The target is a bacterial HIT domain-containing protein, with this sequence: MTCIFCQILARELPGEILYEDEDLGVIRDVNPEAPVHLLIIPKRHFDSMNSLDEKTAQIAAKMFLAAKKMAEAHGIQSGYKVLINNGMGAGQQVRHLHMHLMGGWERRQGRR

The starting binder is a nanobody (VHH): EVQLVESGGGLVQAGGSLRLSCVASGINSSMGFVAWYRQPPGNERDWVATIGIRSTAFADSVKGRFTVSRDNAKNTLYLQMNSLEPEDTATYYCWDVFKDIWGQGTLVTVSS

Predicted starting complex, target first:
């Protein structure tokens, strides 16, 4: 596989892997746009949402649950965004389906 | 069935240190993906720290003072708490995020 996300999850490239199960992995974005910026990535390679079908679409439910759990595990459950850039025309830079989880702006406004 | 048990709490003077343990036990038990939370007296539970496979995260209020580590042979996670302040007074819980299992908690009291 030549996909960077596949290689990171296979430990062939370095990456800040937070969580992994049978279906997906969670890593920190190397160029964060928020105080908490995680990537939720199916282990199976899908180029984008366009590669999903009825048999594989259940991965989306697992990705949403993982996003909720990761938000709780980072104390941002009161406010976070999830985003999928689907296709290069929408800013997808790695051709492997992934969901951005971003939050923590209010956390940084208070005392440390 | 998996159970989480925290230990290591107690009374400590401000500026002091404590090390908390979270042990997973039970038949065929293994430590899952775990976060530390704390509940100050009369308040809601607050997120403290999360230990991932190759990455950790800390609440801003404890960053630089608390560290986490794992002993896989003992199925144990540690929360090392340094430079303790009275605001750190709370019952500390470990939480297996995906199994949704909480330990019973260990009380930490920091005197001024």
């Amino acid at each position: 596989m030549t996909c960077i996300f596949c290689q990171i999850l296979a430990r062939e490239l370095p990456g800040e892997i937070l969580y992994e199960d049978e279906d997906l992995g969670v890593i920190r974005d190397v160029n964060p746009e928020a105080p908490v910026h995680l990537l939720i990535i199916p282990k199976r390679h899908f180029d984008s949402m366009n590669s999903l079908d009825e048999k594989t679409a259940q991965i989306a439910a697992k990705m949403f649950l993982a996003a909720k759990k990761m938000a709780e595990a980072h104390g941002i459950q009161s406010g976070y965004k999830v985003l999928i850039n689907n296709g290069m025309g929408a800013g997808q830079q790695v051709r492997h389906l992934h969901m951005h989880l971003m939050g923590g702006w209010e956390r940084r406004q208070g005392r440390r | 069935e998996v159970q989480l048990v925290e230990s290591g709490g107690g009374l400590v003077q401000a500026g002091g240190s404590l090390r908390l343990s979270c042990v997973a036990s039970g038949i065929n038990s293994s430590m899952g993906f775990v976060a530390w939370y704390r509940q100050p007296p009369g308040n809601e539970r607050d997120w403290v720290a999360t230990i991932g496979i190759r990455s950790t995260a800390f609440a801003d209020s404890v960053k630089g003072r608390f560290t986490v580590s794992r002993d896989n042979a003992k199925n144990t996670l540690y929360l090392q708490m340094n430079s303790l302040e009275p605001e750190d007074t709370a019952t500390y819980y470990c939480w297996d995020v995906f199994k949704d299992i909480w330990g019973q908690g260990t009380l930490v009291t920091v005197s001024s």

Residues are numbered sequentially along each chain, not by an antibody scheme. Every structure and binding effect here is computed, not measured.

The site spans a target helix carrying A66, K69, M70, E72, A73 and H74, and a neighboring stretch from E16 to Y19, with R28 nearby. The binder's CDR3 and framework lie against the helix, its CDR2 forms backbone hydrogen bonds with the target's I17 and L18, and F33 of CDR1 sits between the two regions. Each mutant is built on and compared with the best design so far, called the incumbent.

The first mutant changes W to Y at position 95, in CDR3. Its predicted affinity trails the incumbent's by a wide margin. The binder's W95 packs against the target's E72, whereas with tyrosine no reliable complex emerges. The broad indole ring may provide support that a smaller ring cannot.

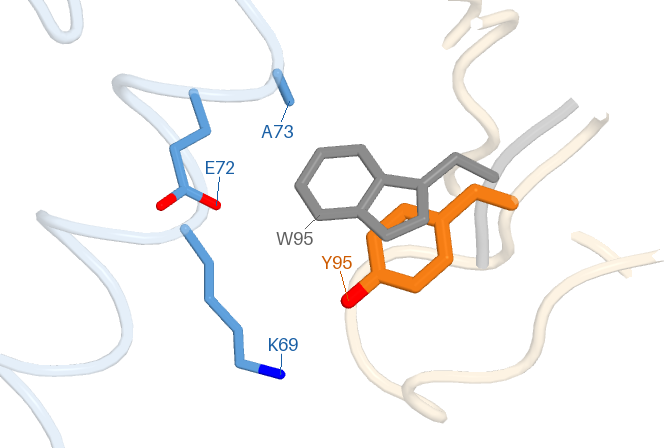
W to Y at position 95, with the old side chain in gray, the new one in orange and target residues K69, E72 and A73 in blue. Each close-up shows one of several predicted models, with close polar atoms joined by dashes; some don't hold up in repeat predictions, and the text doesn't count them.

Next comes F to V at position 98, also in CDR3. The model says this greatly weakens the interface. The binder's F98 rests against the target's Y19, A66, K69 and M70, a patch of ring and aliphatic surface. Valine is probably too short to cover it, and the mutant finds no convincing placement.

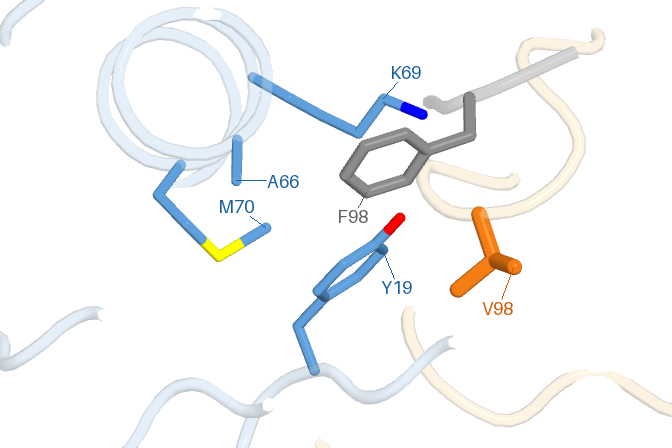
F to V at position 98, beside the target's Y19, A66, K69 and M70.

One mutant combines G to L at position 52, I to W at 53, R to W at 54 and F to I at 98. Taken together, these appear in the model to disfavor binding strongly. The binder's I53 and R54 normally pair with the target backbone at I17 and L18, but now the binding mode is uncertain. Added bulk could crowd that pairing, although the change at 98 might equally be responsible.

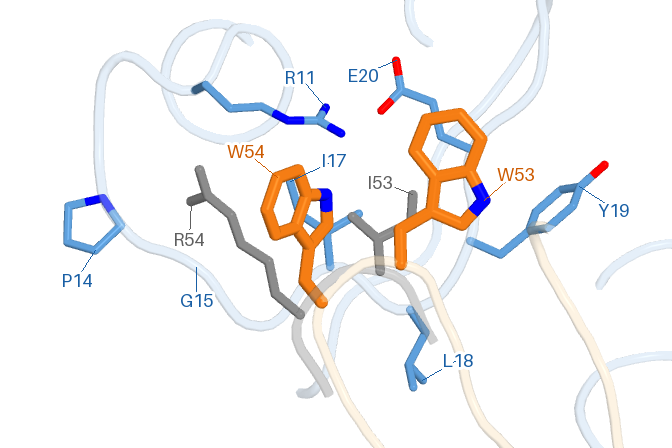
I to W at position 53 and R to W at 54, laid onto the earlier pose near the target's R11, I17, L18 and Y19.

Once F to L at position 98 is made, the binder is expected to grip the target far more loosely. Leucine is longer than valine and also hydrophobic, yet it too yields no dependable pose. This suggests that the patch around the target's Y19 and M70 needs the size or flatness of the ring.

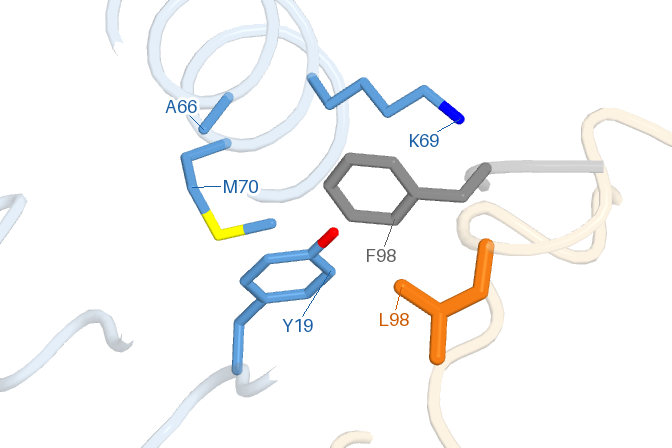
F to L at position 98, with the target's Y19, A66, K69 and M70.

With R to Q at position 54, in CDR2, affinity improves in silico. The arginine sits close to the target's R11, putting positive charges together. Neutral glutamine keeps the backbone bond to the target's I17, adds a side-chain bond to that backbone and packs against E16 and I17. Relieved repulsion and a closer fit plausibly outweigh the loss of the binder's I53 backbone bond to I17. Q54 joins the incumbent.

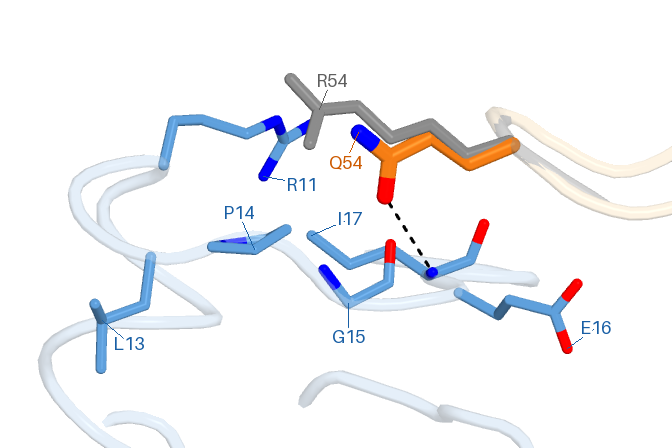
R to Q at position 54, near the target's R11, E16 and I17.

The computed verdict on V to Y at position 97 is sharply reduced binding. The binder's V97 nestles against the target's K69 and A73, with its backbone hydrogen-bonded to K69. The mutant has no trustworthy pose, perhaps because tyrosine is too large to sit so near the helix.

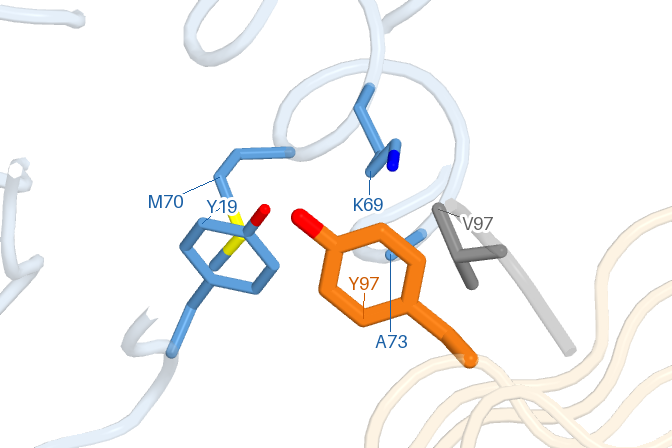
V to Y at position 97, with the target's Y19, K69, M70 and A73.

The predicted affinity conferred by S to A at position 55 about equals the incumbent's. Serine hydrogen-bonds to the target's R28, while alanine leans on E16 instead. Elsewhere, the binder's I53 regains its backbone bond to the target's I17, and F98 loses touch with A66. The hydroxyl seems dispensable, but without a gain the incumbent keeps serine.

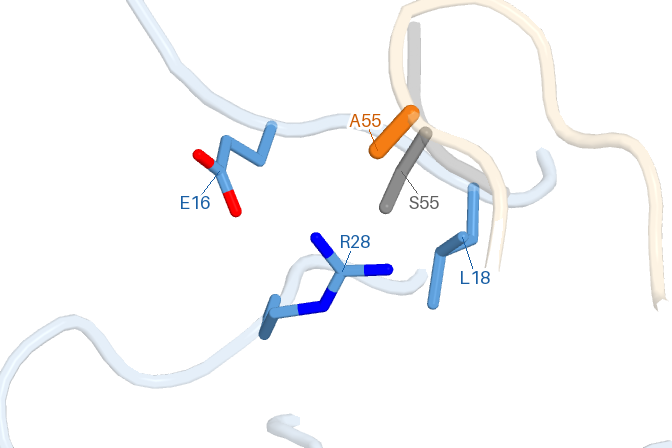
S to A at position 55, beside the target's E16, L18 and R28.

The model says T to I at position 56 weakens the interface. Threonine only grazes the target's R28, and isoleucine makes no lasting contact. The binder's Q54 also stops packing against the target's E16, so the cost may come from a shift in CDR2.

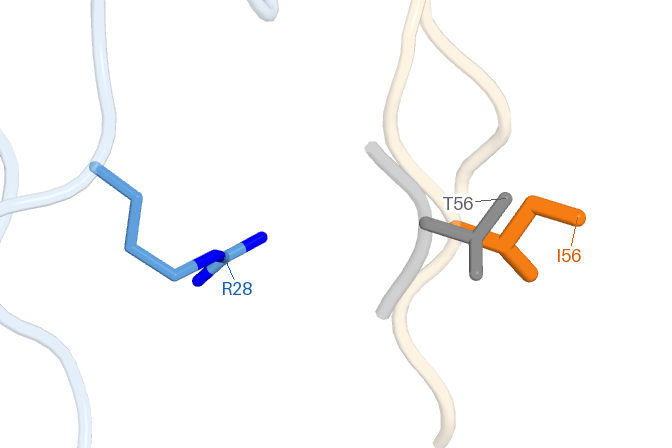
T to I at position 56, near the target's R28.

Another mutant carries T to V at position 50, G to N at 52, I to V at 53 and F to M at 98. As a set, they are predicted to disfavor binding heavily. Valine lacks the hydroxyl with which the binder's T50 bonds to the backbone of the target's A73. The mutant also trims the side chain at 53, fills out a glycine and removes the ring at 98. No clear pose remains, and the causes cannot be separated.

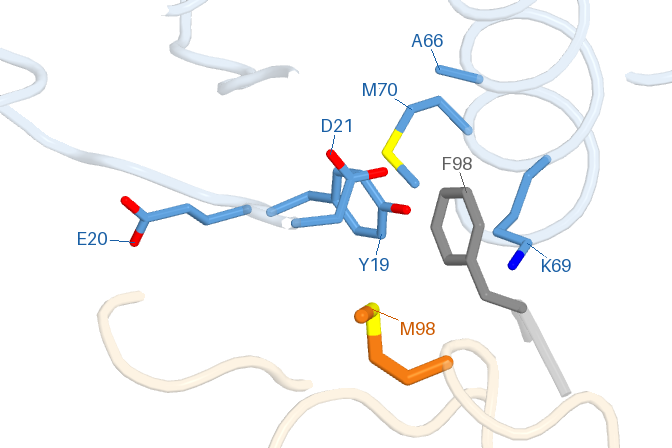
F to M at position 98, among target residues including Y19, A66, K69 and M70.

Once F to L at position 33, T to I at 50, G to V at 52 and V to N at 97 are made, the modelled grip is much looser. The model cannot settle on a complex. Losing the bond from the binder's T50, or putting a polar amide against the target's K69 and A73, could contribute, but a combined mutant gives no verdict on its individual members.

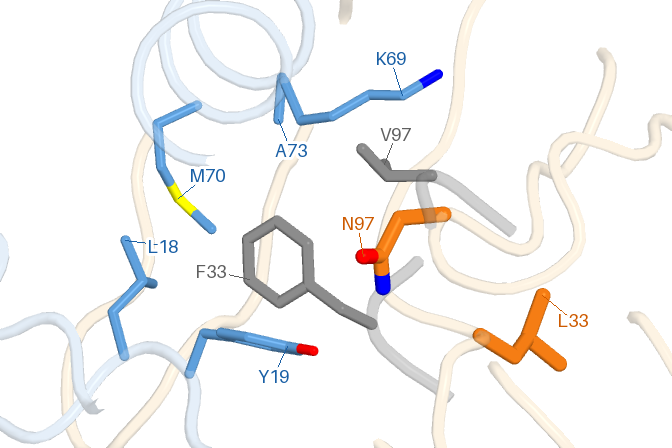
V to N at position 97 and F to L at 33, laid onto the earlier pose by the target's L18, Y19, K69, M70 and A73.

With A to Q at position 57, affinity declines in silico. Alanine sits at the fringe of the target's R28 and H74. Glutamine reaches H74, packing and hydrogen-bonding there, but the binder's S55 loses its bond to R28. Since serine proved dispensable, that trade does not fully explain the decline. A new contact does not guarantee a net gain.

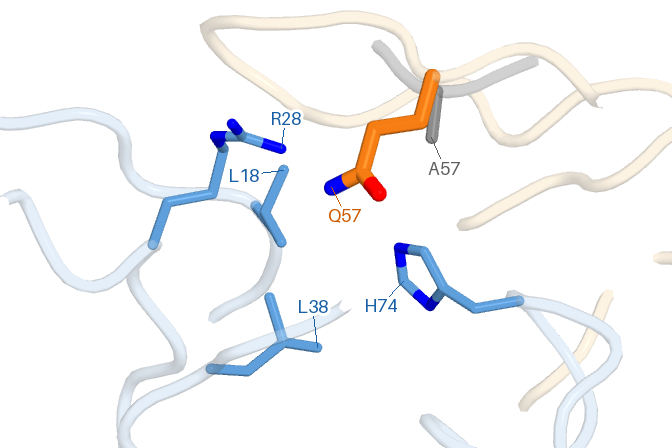
A to Q at position 57, near the target's L18, R28 and H74.

The computed verdict on F to L at position 33, this time alone, is improved binding. Phenylalanine touches the target's L18, Y19, M70 and A73, whereas leucine packs only against M70. The contacts do not explain the gain, though a smaller hydrophobic residue may let its neighbors settle more comfortably. L33 enters the incumbent, showing how a useful mutation can be masked in a combination.

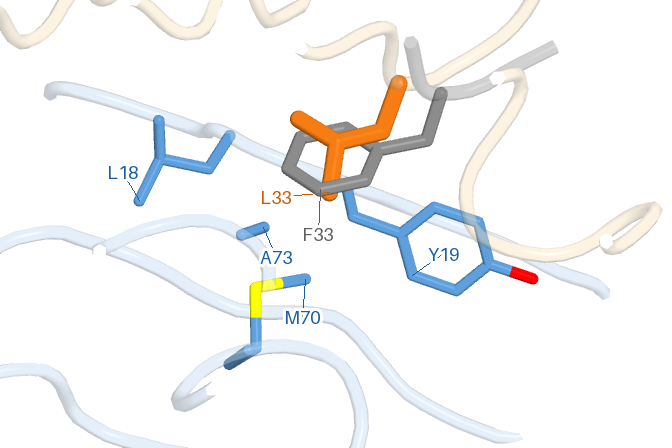
F to L at position 33, with the target's L18, Y19, M70 and A73.

The predicted affinity conferred by L to E at position 33, S to F at 55, F to M at 98 and D to E at 100 falls far below the incumbent's. No credible pose is found. The binder now has a charge where it met the target's hydrophobic M70, a bulky ring where it approached E16 and L18, and no ring at 98. Any of these could hurt, as could the subtler change near the target's K69 at position 100.

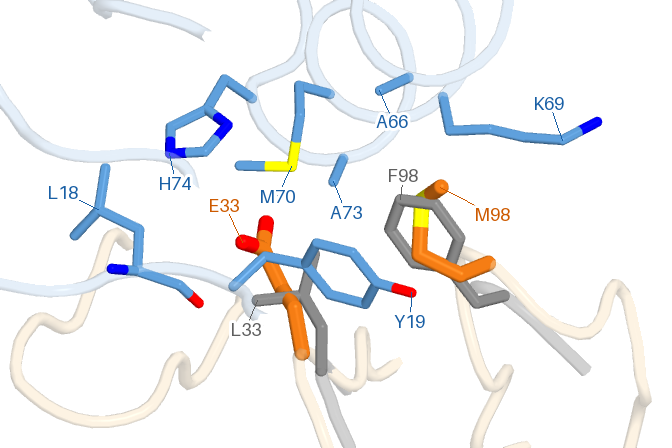
F to M at position 98 and L to E at 33, near the target's L18, Y19, K69 and M70.

The model says T to L at position 56 weakens the interface. Where threonine brushes the target's R28, the mutant forms a backbone hydrogen bond to it. Yet the binder's Q54 again loses its packing against the target's E16. Both larger hydrophobic residues thus seem to disturb the loop without adding packing of their own.

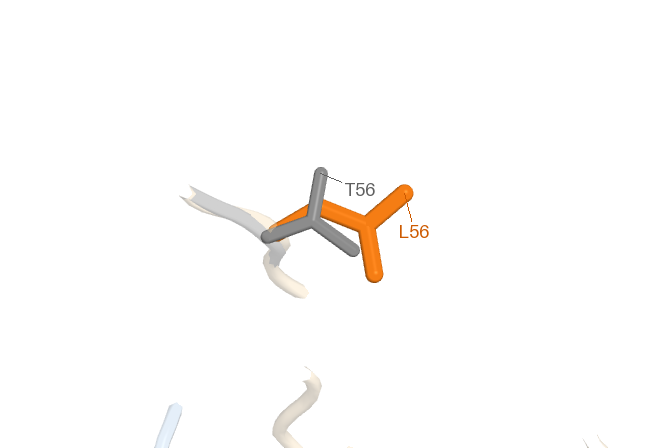
T to L at position 56, with no target residue close enough to be drawn.

The next mutant combines I to L at position 53, S to A at 55, A to D at 57 and F to Y at 58. Together they appear to favor binding in the model, and all are carried forward. The binder's L53 bonds to the target backbone at both I17 and L18 and packs against I17 and Y19. A55 rests on the target's E16 and L18, L33 now reaches L18, and Y58 has no persistent contact.

The binder's D57 engages the target's H74 as glutamine did, but also forms a salt bridge with R28. That charge pairing is an attractive explanation, although no mutant isolates it. Only alanine at 55 has been tested alone, with a neutral result.

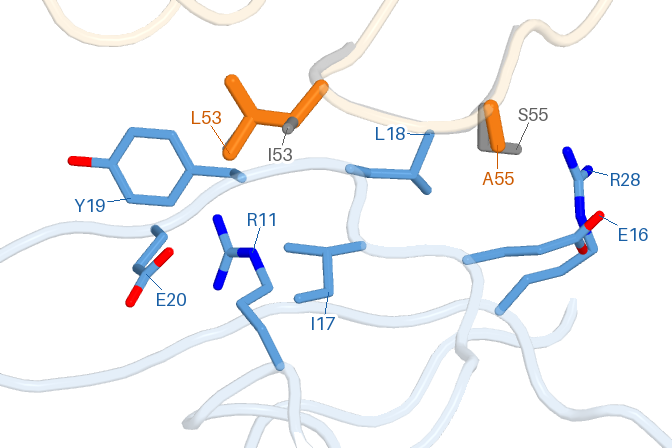
I to L at position 53 and S to A at 55, beside the target's E16, I17, L18, Y19 and R28.

Once L to N at position 33 is made, the binder is expected to hold the target far more loosely. Asparagine gives up leucine's packing against the target's L18 and M70, instead bonding to the L18 backbone and touching Y19. The binder's D100 gains a salt bridge with the target's K69, but L53 loses its bond to I17 and its packing on Y19, and Q54 leaves E16. Polar gains apparently cannot replace a hydrophobic side chain here.

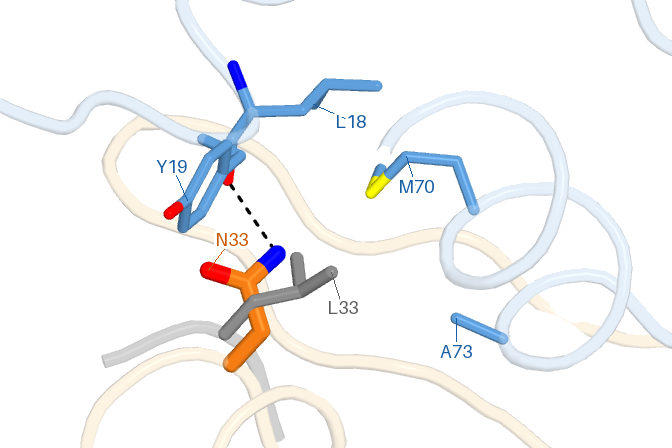
L to N at position 33, with the target's L18, Y19, M70 and A73.

With L to P at position 33, T to K at 50, Y to L at 58 and F to G at 98, affinity drops steeply in silico. The pose becomes unreliable. Glycine removes the side chain covering the target's Y19 and M70, proline constrains the binder's backbone, and lysine brings a long, charged chain to the target's A73. Their separate effects are unknown.

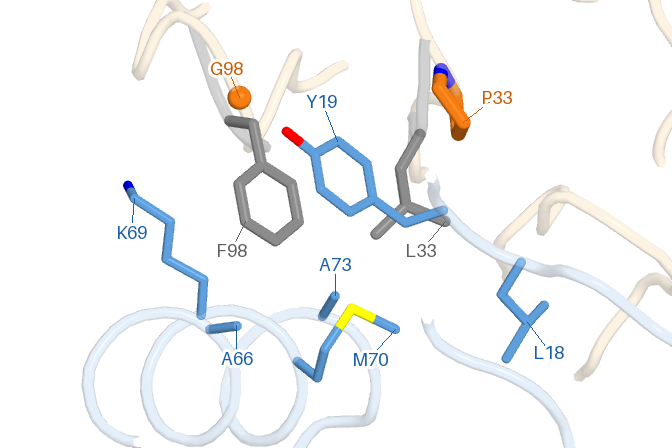
F to G at position 98 and L to P at 33, laid onto the earlier pose near the target's L18, Y19, M70 and A73.

The computed verdict on F to I at position 98 is reduced binding. Isoleucine still touches the target's Y19 but no longer reaches A66, K69 or M70. The binder's L33, Y37 and W47 also lose contacts with the target's L18, Q77 and A73, respectively. As with valine and leucine, an aliphatic side chain seems unable to replace the ring.

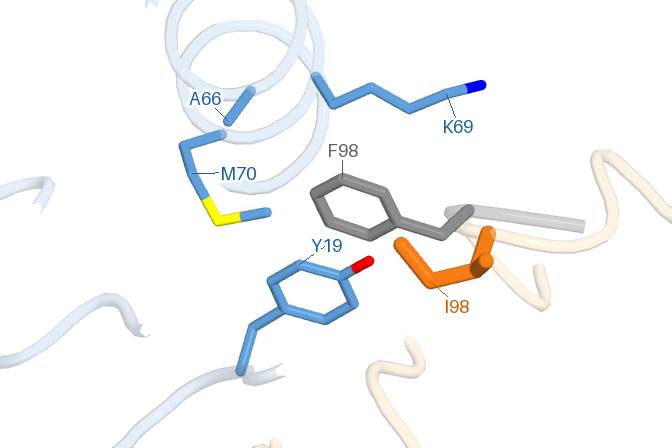
F to I at position 98, beside the target's Y19, A66, K69 and M70.

The best design overall carries L33, L53, Q54, A55, D57 and Y58. It is predicted to bind far better than the starting nanobody, with a confidently modelled interface. Its sequence is: EVQLVESGGGLVQAGGSLRLSCVASGINSSMGLVAWYRQPPGNERDWVATIGLQATDYADSVKGRFTVSRDNAKNTLYLQMNSLEPEDTATYYCWDVFKDIWGQGTLVTVSS

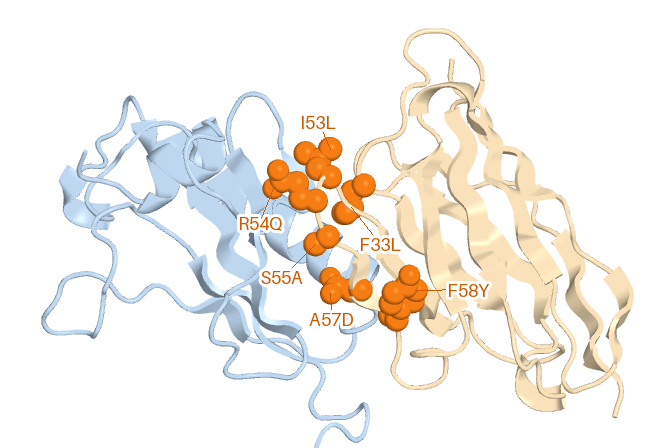
The whole final complex, with the target in pale blue, the binder in pale orange and side chains that differ from the start as orange spheres.

Against this target's helix, the predictions favor a binder with phenylalanine at 98, tryptophan at 95 and compact valine at 97. Position 33 does best with leucine, a medium-sized hydrophobic residue facing the target's L18 and M70. The binder's Y37, W47 and T50 also hydrogen-bond to the helix backbone, though none was varied alone.

In CDR2, the predictions favor backbone pairing with the target's I17 and L18, neutral glutamine at 54 and threonine at 56. Serine or alanine serves at 55. Leucine at 53 and aspartate at 57, facing the target's R28 and H74, are supported only as part of a combination. The changes to avoid are a positive charge near the target's R11, a polar residue at the binder's position 33, larger hydrophobic residues at 56, glutamine at 57, a bulky ring at 97 and smaller side chains at 95 or 98.